The site on methylated-DNA--protein-cysteine methyltransferase from Acidobacteriota posed a problem of mixed chemistry. Acidic side chains, arginines, aromatic rings and loop backbone shared one surface, and a 76-residue minibinder had to offer them partners that could compete with water. Nothing was tested at the bench; all structures and all effects on binding were a model's predictions.

Target sequence: MPGVFHLIESPTGDLGAEFNLEGKLVQLIRFHGARPPLAAGPVPRSLPFLKRQLEAYFSGNLRNFNIPFEAEGTEFQRRVWKELQKIPYGQAISYLELARRLGDEHCIRAAARANGANPISILIPCHRVIGSDGSLVGYGGGLDMKEFLLRLEGVLPKAPPQPRLPLEWE

Starting binder: MDFDFSIFDELGIPAEEVRKSVYDYINFRYDQQYALVDAMGLSKKERNRLYDIIDKEYLAFIREFFRQYDERYGPQ

Co-folded model of the target and the binder:
């Protein structure tokens, strides 16, 4: 049901999944505090499948999702989210490279805004876009979740290696 | 839209500083428009309709600014 979330437990905290009347996933978000209204009715057909794939993903046993989804947004937002889906598991690109793939390297700020507005975390891999200096900026689910997902996918080294970090004034 | 670069030239402002200053101003101006829409408490559908208008205007404005900037200060 629209506006109603189904709870999914994850290593990054509880996620909420919202489905439309056609049964497509329309939101997958991390809860940071008080939960919105939770479902108390028929389970969408895709929900058990989504839960299984997320469990496999968090265990390192799944790289590609095949859950039907529909990400609602502006025309530009949808173009950005489509480009995000082309970034392979275990890879990251810069915001500049994302803007270049959109056809205009001057749209970095707009691309970053659209990246942060991603309604379907993980499945649309907005966590795979980072600053050109390697900084983790512009993630709607929180930077701790972004870091977790990047370590899971092998983009960042596993903690606790002691990487050479940017200078602390940054 | 036409950008008036002559004011910057009269003040002796280097081309690279013009580019940065105008780009920053454009971004500030459009950030304000998104914030106004956010403050309206609209449904997701109506918010996205207004966002789409702002997106299109911003992208056209940025593209045209850089086109005119390059024309005035040269490629290279």
């Amino acid at each position: 049901m629209p506006g109603v979330f189904h709870l999914i437990e994850s290593p990054t905290g509880d996620l909420g999944a919202e489905f439309n009347l056609e049964g497509k996933l329309v939101q997958l978000i991390r809860f940071h505090g008080a939960r919105p209204p939770l479902a108390a009715g028929p389970v969408p057909r895709s929900l058990p499948f989504l839960k299984r794939q997320l469990e496999a993903y968090f265990s390192g046993n799944l790289r590609n999702f095949n859950i039907p989804f529909e990400a609602e947004g502006t025309e530009f937002q949808r173009r950005v989210w489509k480009e995000l889906q082309k970034i392979p598991y275990g890879q990251a690109i810069s915001y500049l490279e994302l803007a270049r793939r959109l056809g205009d390297e001057h749209c970095i700020r707009a691309a970053a805004r659209a990246n942060g507005a991603n309604p379907i975390s993980i499945l649309i891999p907005c966590h795979r876009v980072i600053g050109s200096d390697g900084s983790l900026v512009g993630y709607g689910g929180g930077l701790d979740m972004k870091e977790f997902l990047l370590r899971l996918e092998g983009v960042l080294p596993k903690a606790p290696p002691q990487p050479r970090l940017p200078l602390e004034w940054e | 839209m036409d950008f008036d670069f002559s004011i910057f030239d009269e003040l002796g402002i280097p081309a690279e500083e013009v580019r940065k200053s105008v780009y920053d101003y454009i971004n500030f101006r459009y950030d304000q428009q998104y914030a106004l829409v956010d403050a309206m408490g609209l449904s997701k559908k109506e918010r996205n309709r207004l966002y789409d208008i702002i997106d299109k205007e911003y992208l056209a404005f940025i593209r045209e600014f850089f086109r005119q900037y390059d024309e005035r200060y040269g490629p290279q």

The starting design met the target with its second and third helices. From helix 2, binder Y23 hydrogen-bonded to the backbone of target H106, N27 lay against target R109, Y34 lay against target R113, and D31 formed salt bridges with those arginines. From helix 3, binder D52 and D55 hydrogen-bonded to the target's E75 backbone and T74, respectively, while K56 paired with target E75 and R63 with target D104. Binder Y58 rested on target A110, L59 on target F76, and I62 and F66 on target H106.

Candidate 1 changed Y to Q at position 23 and R to K at position 63, and it was favored by the calculation. Q23 kept the hydrogen bond to the backbone of target H106, so that bond did not require an aromatic side chain. K63 only grazed target D104, where arginine had made a salt bridge. Elsewhere, binder Y30 settled against target A110 and R113, and binder Y58 against target C107. This new packing may have outweighed the lost ion pair, although neither mutation could be credited alone. Both were carried forward in the current lead.

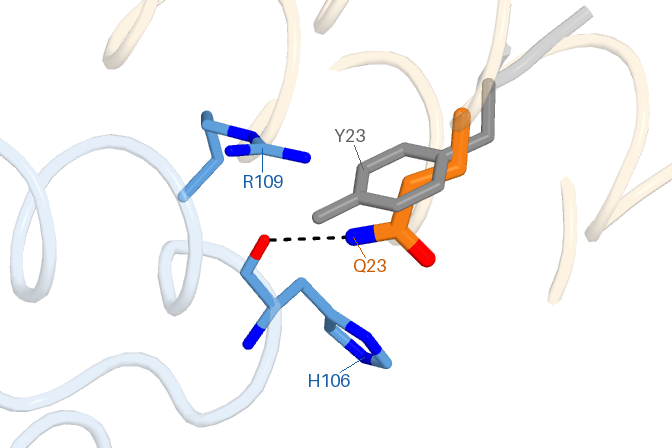
Y to Q at position 23 near target H106 and R109, with the old side chain in gray, the new one in orange and target residues in blue. Here and below, any dashes link polar atoms that lie close in one sampled model; the text counts only contacts that most of the models share.

Candidate 2, with L to P at position 59 and F to N at position 66, was computed to be strongly unfavorable. In the current lead, L59 packed against target F76 and F66 against target H106; the variant could not be placed reliably on the target. Proline lacks the amide hydrogen that a helix uses and may have distorted helix 3, while asparagine removed an aromatic surface. Neither mutation was kept.

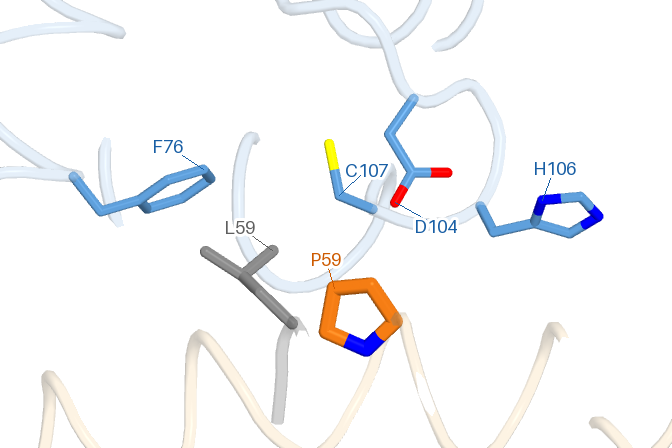
L to P at position 59, with target F76, D104, H106 and C107.

Candidate 3 combined Y to W at position 34 with I to P at position 62 and was heavily disfavored by the calculation. Y34 had leaned on target R113 and I62 on target H106, but no dependable binding arrangement emerged for their replacements. Another proline within helix 3 seemed the likelier cause, which left the merit of tryptophan unresolved. The current lead stood.

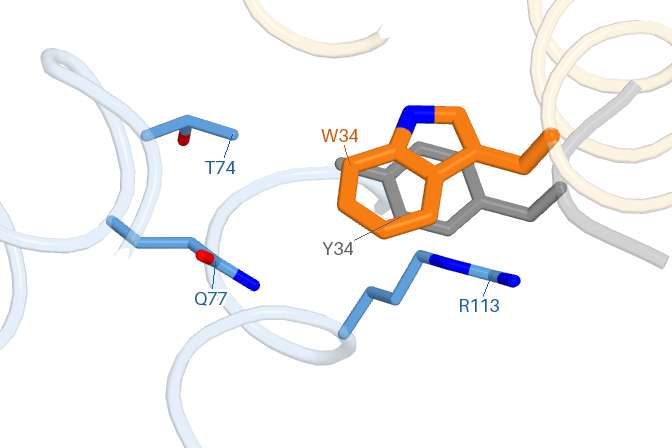
Y to W at position 34, with target T74, Q77 and R113.

Candidate 4 introduced N to I at position 48 and Y to N at position 51, a pair computed to be favorable. N48 had only brushed the target loop of E72, G73 and T74, whereas I48 packed along it. Position 51 went the other way, from a tyrosine resting on target T74 to an asparagine that scarcely reached it. Binder D55 regained its packing on T74, while Q23 lost its hydrogen bond and Y30 its contacts with target A110 and R113. A branched hydrocarbon plausibly suited the loop, where glycine leaves the backbone open to close approach. This candidate became the current lead.

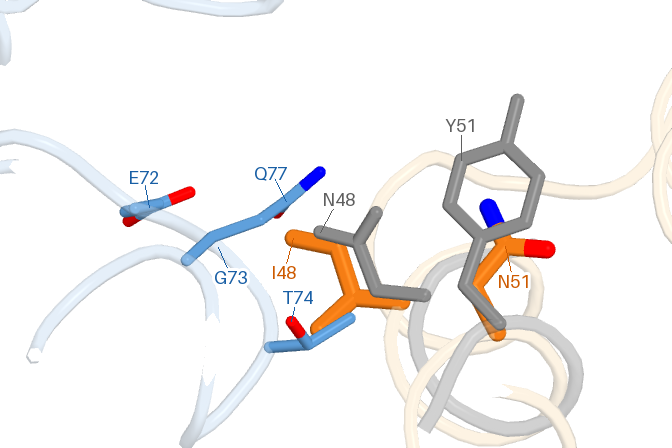
N to I at position 48 and Y to N at position 51, with target E72, G73, T74 and Q77.

In candidate 5, Y to E at position 34 and F to Q at position 66 were strongly disfavored by the calculation. Despite its complementary charge, E34 hardly met target R113, on which tyrosine had packed. Q66 still lay against target H106, and binder Y30 recovered its contact with target A110. Aromatic rings may have covered the flat arginine and histidine groups better than flexible polar chains did, but the two losses could not be separated. The pair was dropped.

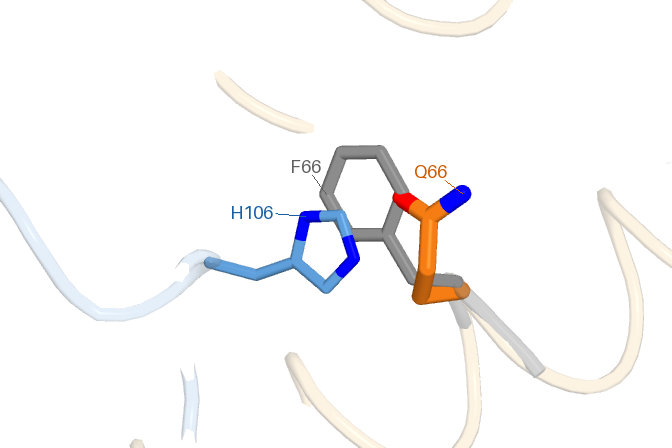
F to Q at position 66, beside target H106.

Candidate 6 carried D to Y at position 31 and K to Y at position 56 and was computed to be very unfavorable. In the current lead, D31 formed a salt bridge with target R109, and K56 with target E75. Neither tyrosine held a persistent contact with the target. Removing matched charges from both helices probably explained the decline, and the mutations were discarded.

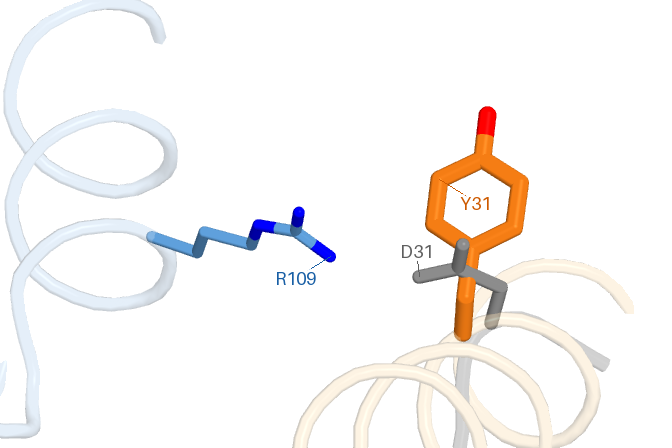
D to Y at position 31, beside target R109.

Candidate 7, D to Q at position 31 with Y to K at position 34, was sharply disfavored by the calculation. The original residues had paired with target R109 and packed on target R113, respectively; the variant's placement was too uncertain to assign contacts. Neutralizing an acid and adding a lysine opposite the arginines could have turned attraction into repulsion. The current lead was retained.

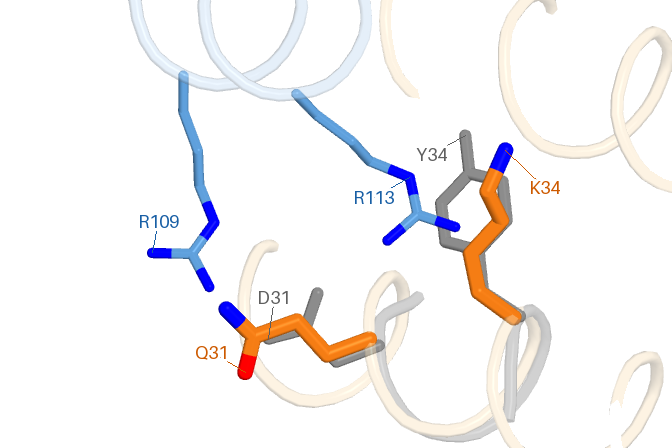
D to Q at position 31 and Y to K at position 34, laid onto the earlier design's pose, with target R109 and R113.

For candidate 8, D to L at position 55 and I to T at position 62 were computed to be highly unfavorable. D55 had hydrogen-bonded to target T74 and nestled against T74 and F76, while I62 had covered target H106. The model found no trustworthy complex. Leucine's side chain cannot accept a hydrogen bond, and threonine offers less nonpolar surface than isoleucine, so either mutation might have been responsible. Both were set aside.

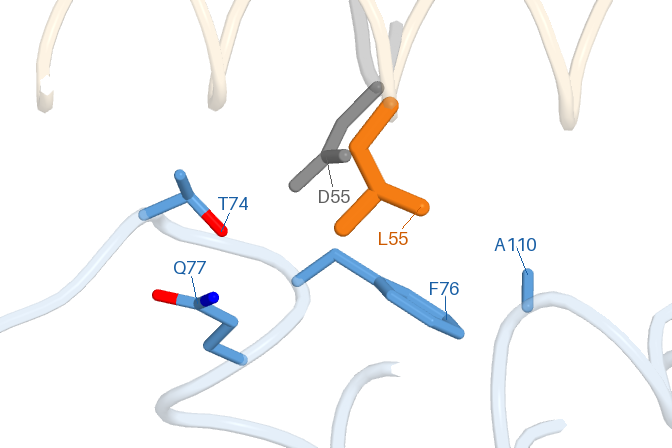
D to L at position 55, superimposed on the earlier design's pose, with target T74, F76, Q77 and A110.

Candidate 9 changed D to L at position 52 and D to L at position 70, and the calculation disfavored it by a wide margin. D52 had packed on target T74 and hydrogen-bonded to the backbone of target E75, despite lying near that residue's negative charge. D70 had no lasting contact. The variant had no reliable pose and was not kept. Losing the backbone hydrogen bond may have cost more than relieving the repulsion gained, though an effect of L70 on the binder itself remained possible.

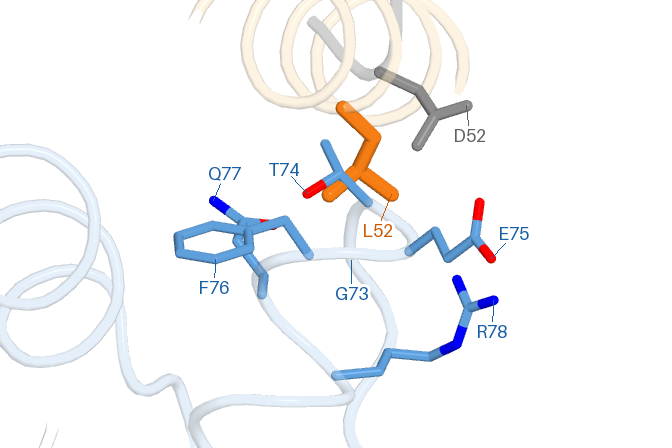
D to L at position 52, laid onto the earlier design's pose, with target G73 through R78.

Candidate 10 paired L to R at position 36 with I to N at position 48 and was computed to be unfavorable. Position 36 made no stable target contact with either side chain. N48 packed only on target G73, where isoleucine had spanned E72 through T74, and the salt bridge from binder K44 to target E72 disappeared. This reversal supported a role for I48, without excluding a cost from R36. The current lead was unchanged.

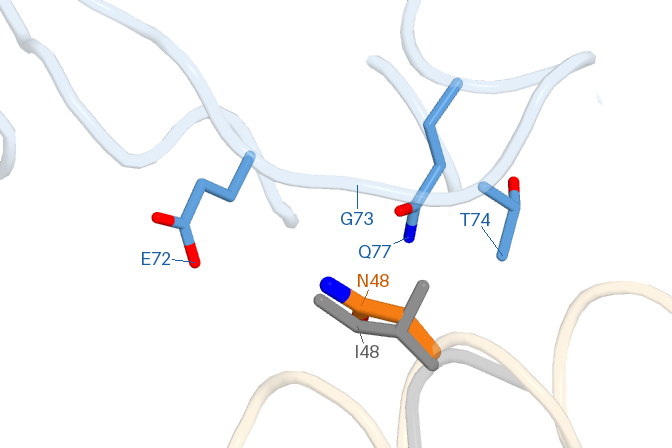
I to N at position 48, with target E72, G73, T74 and Q77.

With D to P at position 55 and F to M at position 66, candidate 11 was strongly disfavored by the calculation. D55 had engaged target T74 and F76, and F66 had rested on target H106, but the new residues could not be located with confidence. Proline removed the hydrogen-bonding carboxylate and probably strained helix 3, so little could be learned about methionine. Neither was carried forward.

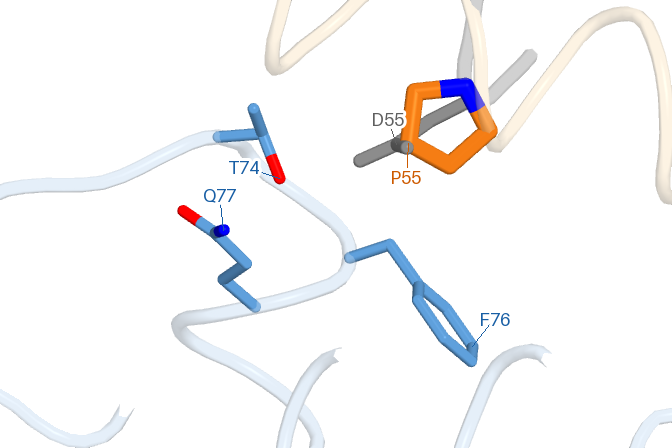
D to P at position 55, overlaid on the earlier design's pose, with target T74, F76 and Q77.

Candidate 12 joined D to P at position 55 with K to I at position 56, and it was computed to be severely unfavorable. The mutations removed the side chains that hydrogen-bonded to target T74 and paired with target E75, and no convincing bound structure resulted. Lost polar partners and a disturbed helix were both plausible causes. The current lead stayed in place.

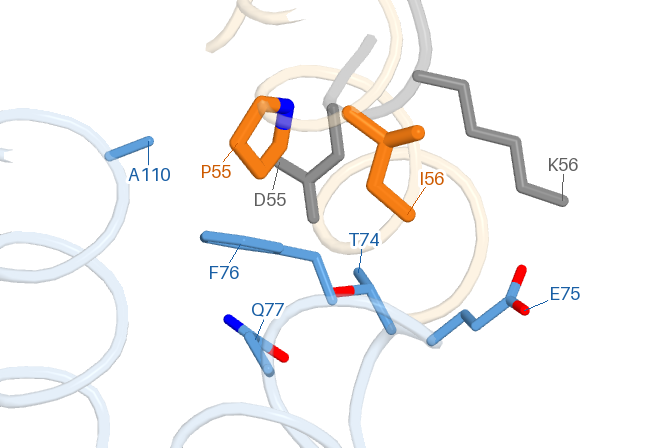
D to P at position 55 and K to I at position 56, laid onto the earlier design's pose, with target T74, E75, F76, Q77 and A110.

Candidate 13, with K to R at position 44 and I to A at position 54, was favored by the calculation. K44 had formed a salt bridge with target E72, whereas R44 only skimmed target E18, Q27 and E72. Position 54 had no sustained contact before or after. These local contacts did not explain the gain. Farther away, binder Q23 recovered its hydrogen bond to the target H106 backbone, and binder Y30 again packed on target A110 and R113, suggesting a small shift in how the binder sat. This candidate became the current lead.

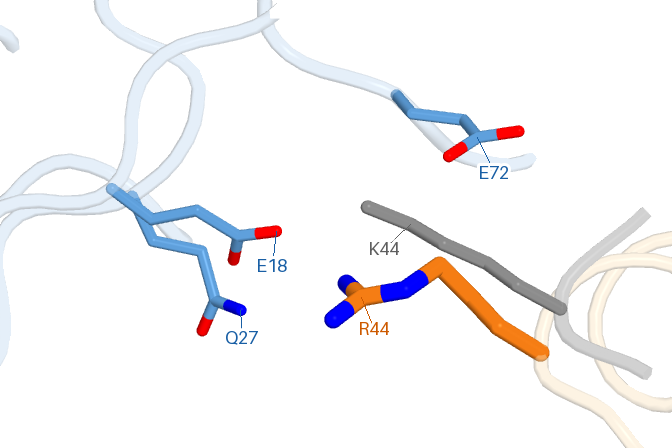
K to R at position 44, with target E18, Q27 and E72.

In candidate 14, D to E at position 31 and Y to Q at position 34 were computed to be unfavorable. D31 bridged target R109 and R113 in the current lead, but E31 paired with R109 alone. Q34 preserved the packing on R113, while binder Y58 lost its contact with target C107. The shorter acid may have fitted better between the arginines, although losing the tyrosine ring could also have mattered. The mutations were not retained.

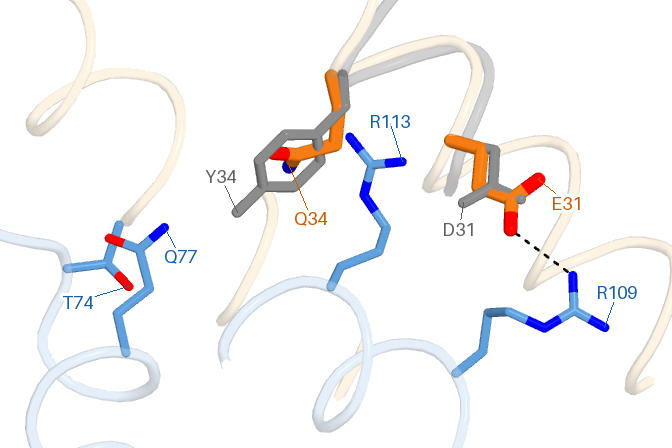
D to E at position 31 and Y to Q at position 34, with target T74, Q77, R109 and R113.

Candidate 15 changed I to A at position 26 and N to H at position 51 and was computed to be essentially neutral. Neither residue at position 26 held a regular target contact, and H51, like N51, made only glancing contact with target T74. Binder Y30 gained packing on target R109 with no evident benefit. Both positions appeared peripheral, and the current lead was kept.

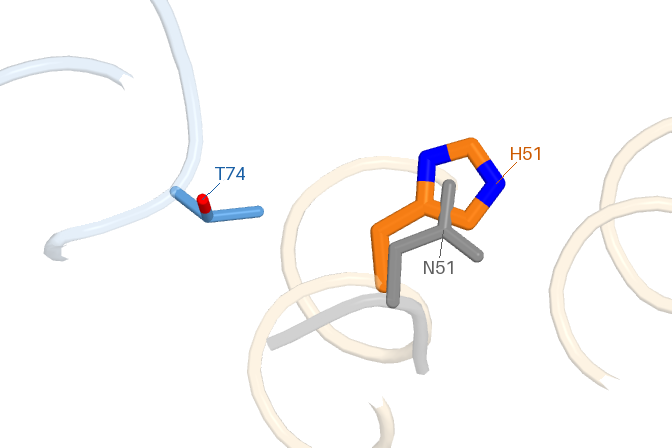
N to H at position 51, beside target T74.

The best design overall was candidate 13, which the calculation favored greatly over the start. It carried Y to Q at position 23, K to R at position 44, N to I at position 48, Y to N at position 51, I to A at position 54 and R to K at position 63, and its interface was predicted with confidence.

Final binder: MDFDFSIFDELGIPAEEVRKSVQDYINFRYDQQYALVDAMGLSRKERIRLNDIADKEYLAFIKEFFRQYDERYGPQ

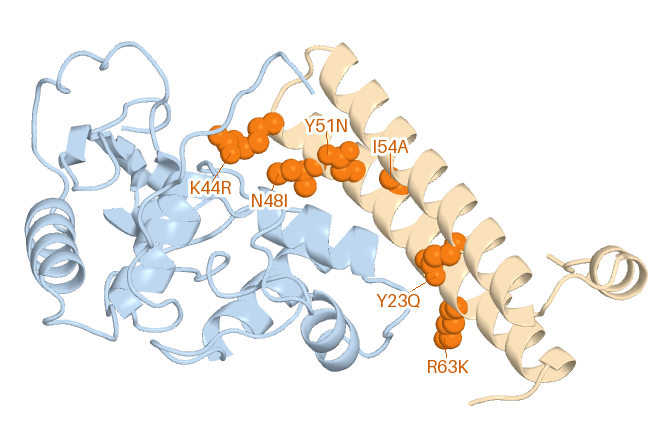
The whole final complex, with the target in pale blue, the binder in pale orange and side chains that differ from the start as orange spheres.

Because mutations always came in pairs, the preferences at single positions remained inferences. On helix 2, the predictions favored a short acid at position 31 facing target R109 and R113, flanked by aromatic Y30 and Y34, with N27 against R109 and a side chain at position 23 able to hydrogen-bond to the target H106 backbone. On helix 3, they favored a branched nonpolar residue at position 48 along target E72 to T74, hydrogen-bonding aspartates at positions 52 and 55, and a positive charge at position 56 opposite target E75. Nonpolar and aromatic packing completed the interface, with binder Y58 on target C107 and A110, L59 on target F76, and I62 and F66 on target H106. Salt bridges from positions 44 and 63 appeared dispensable. The predictions argued against proline within helix 3, against removing the charged side chains at positions 31, 52, 55 and 56, and against trading the rings at positions 34 and 66 for flexible polar chains.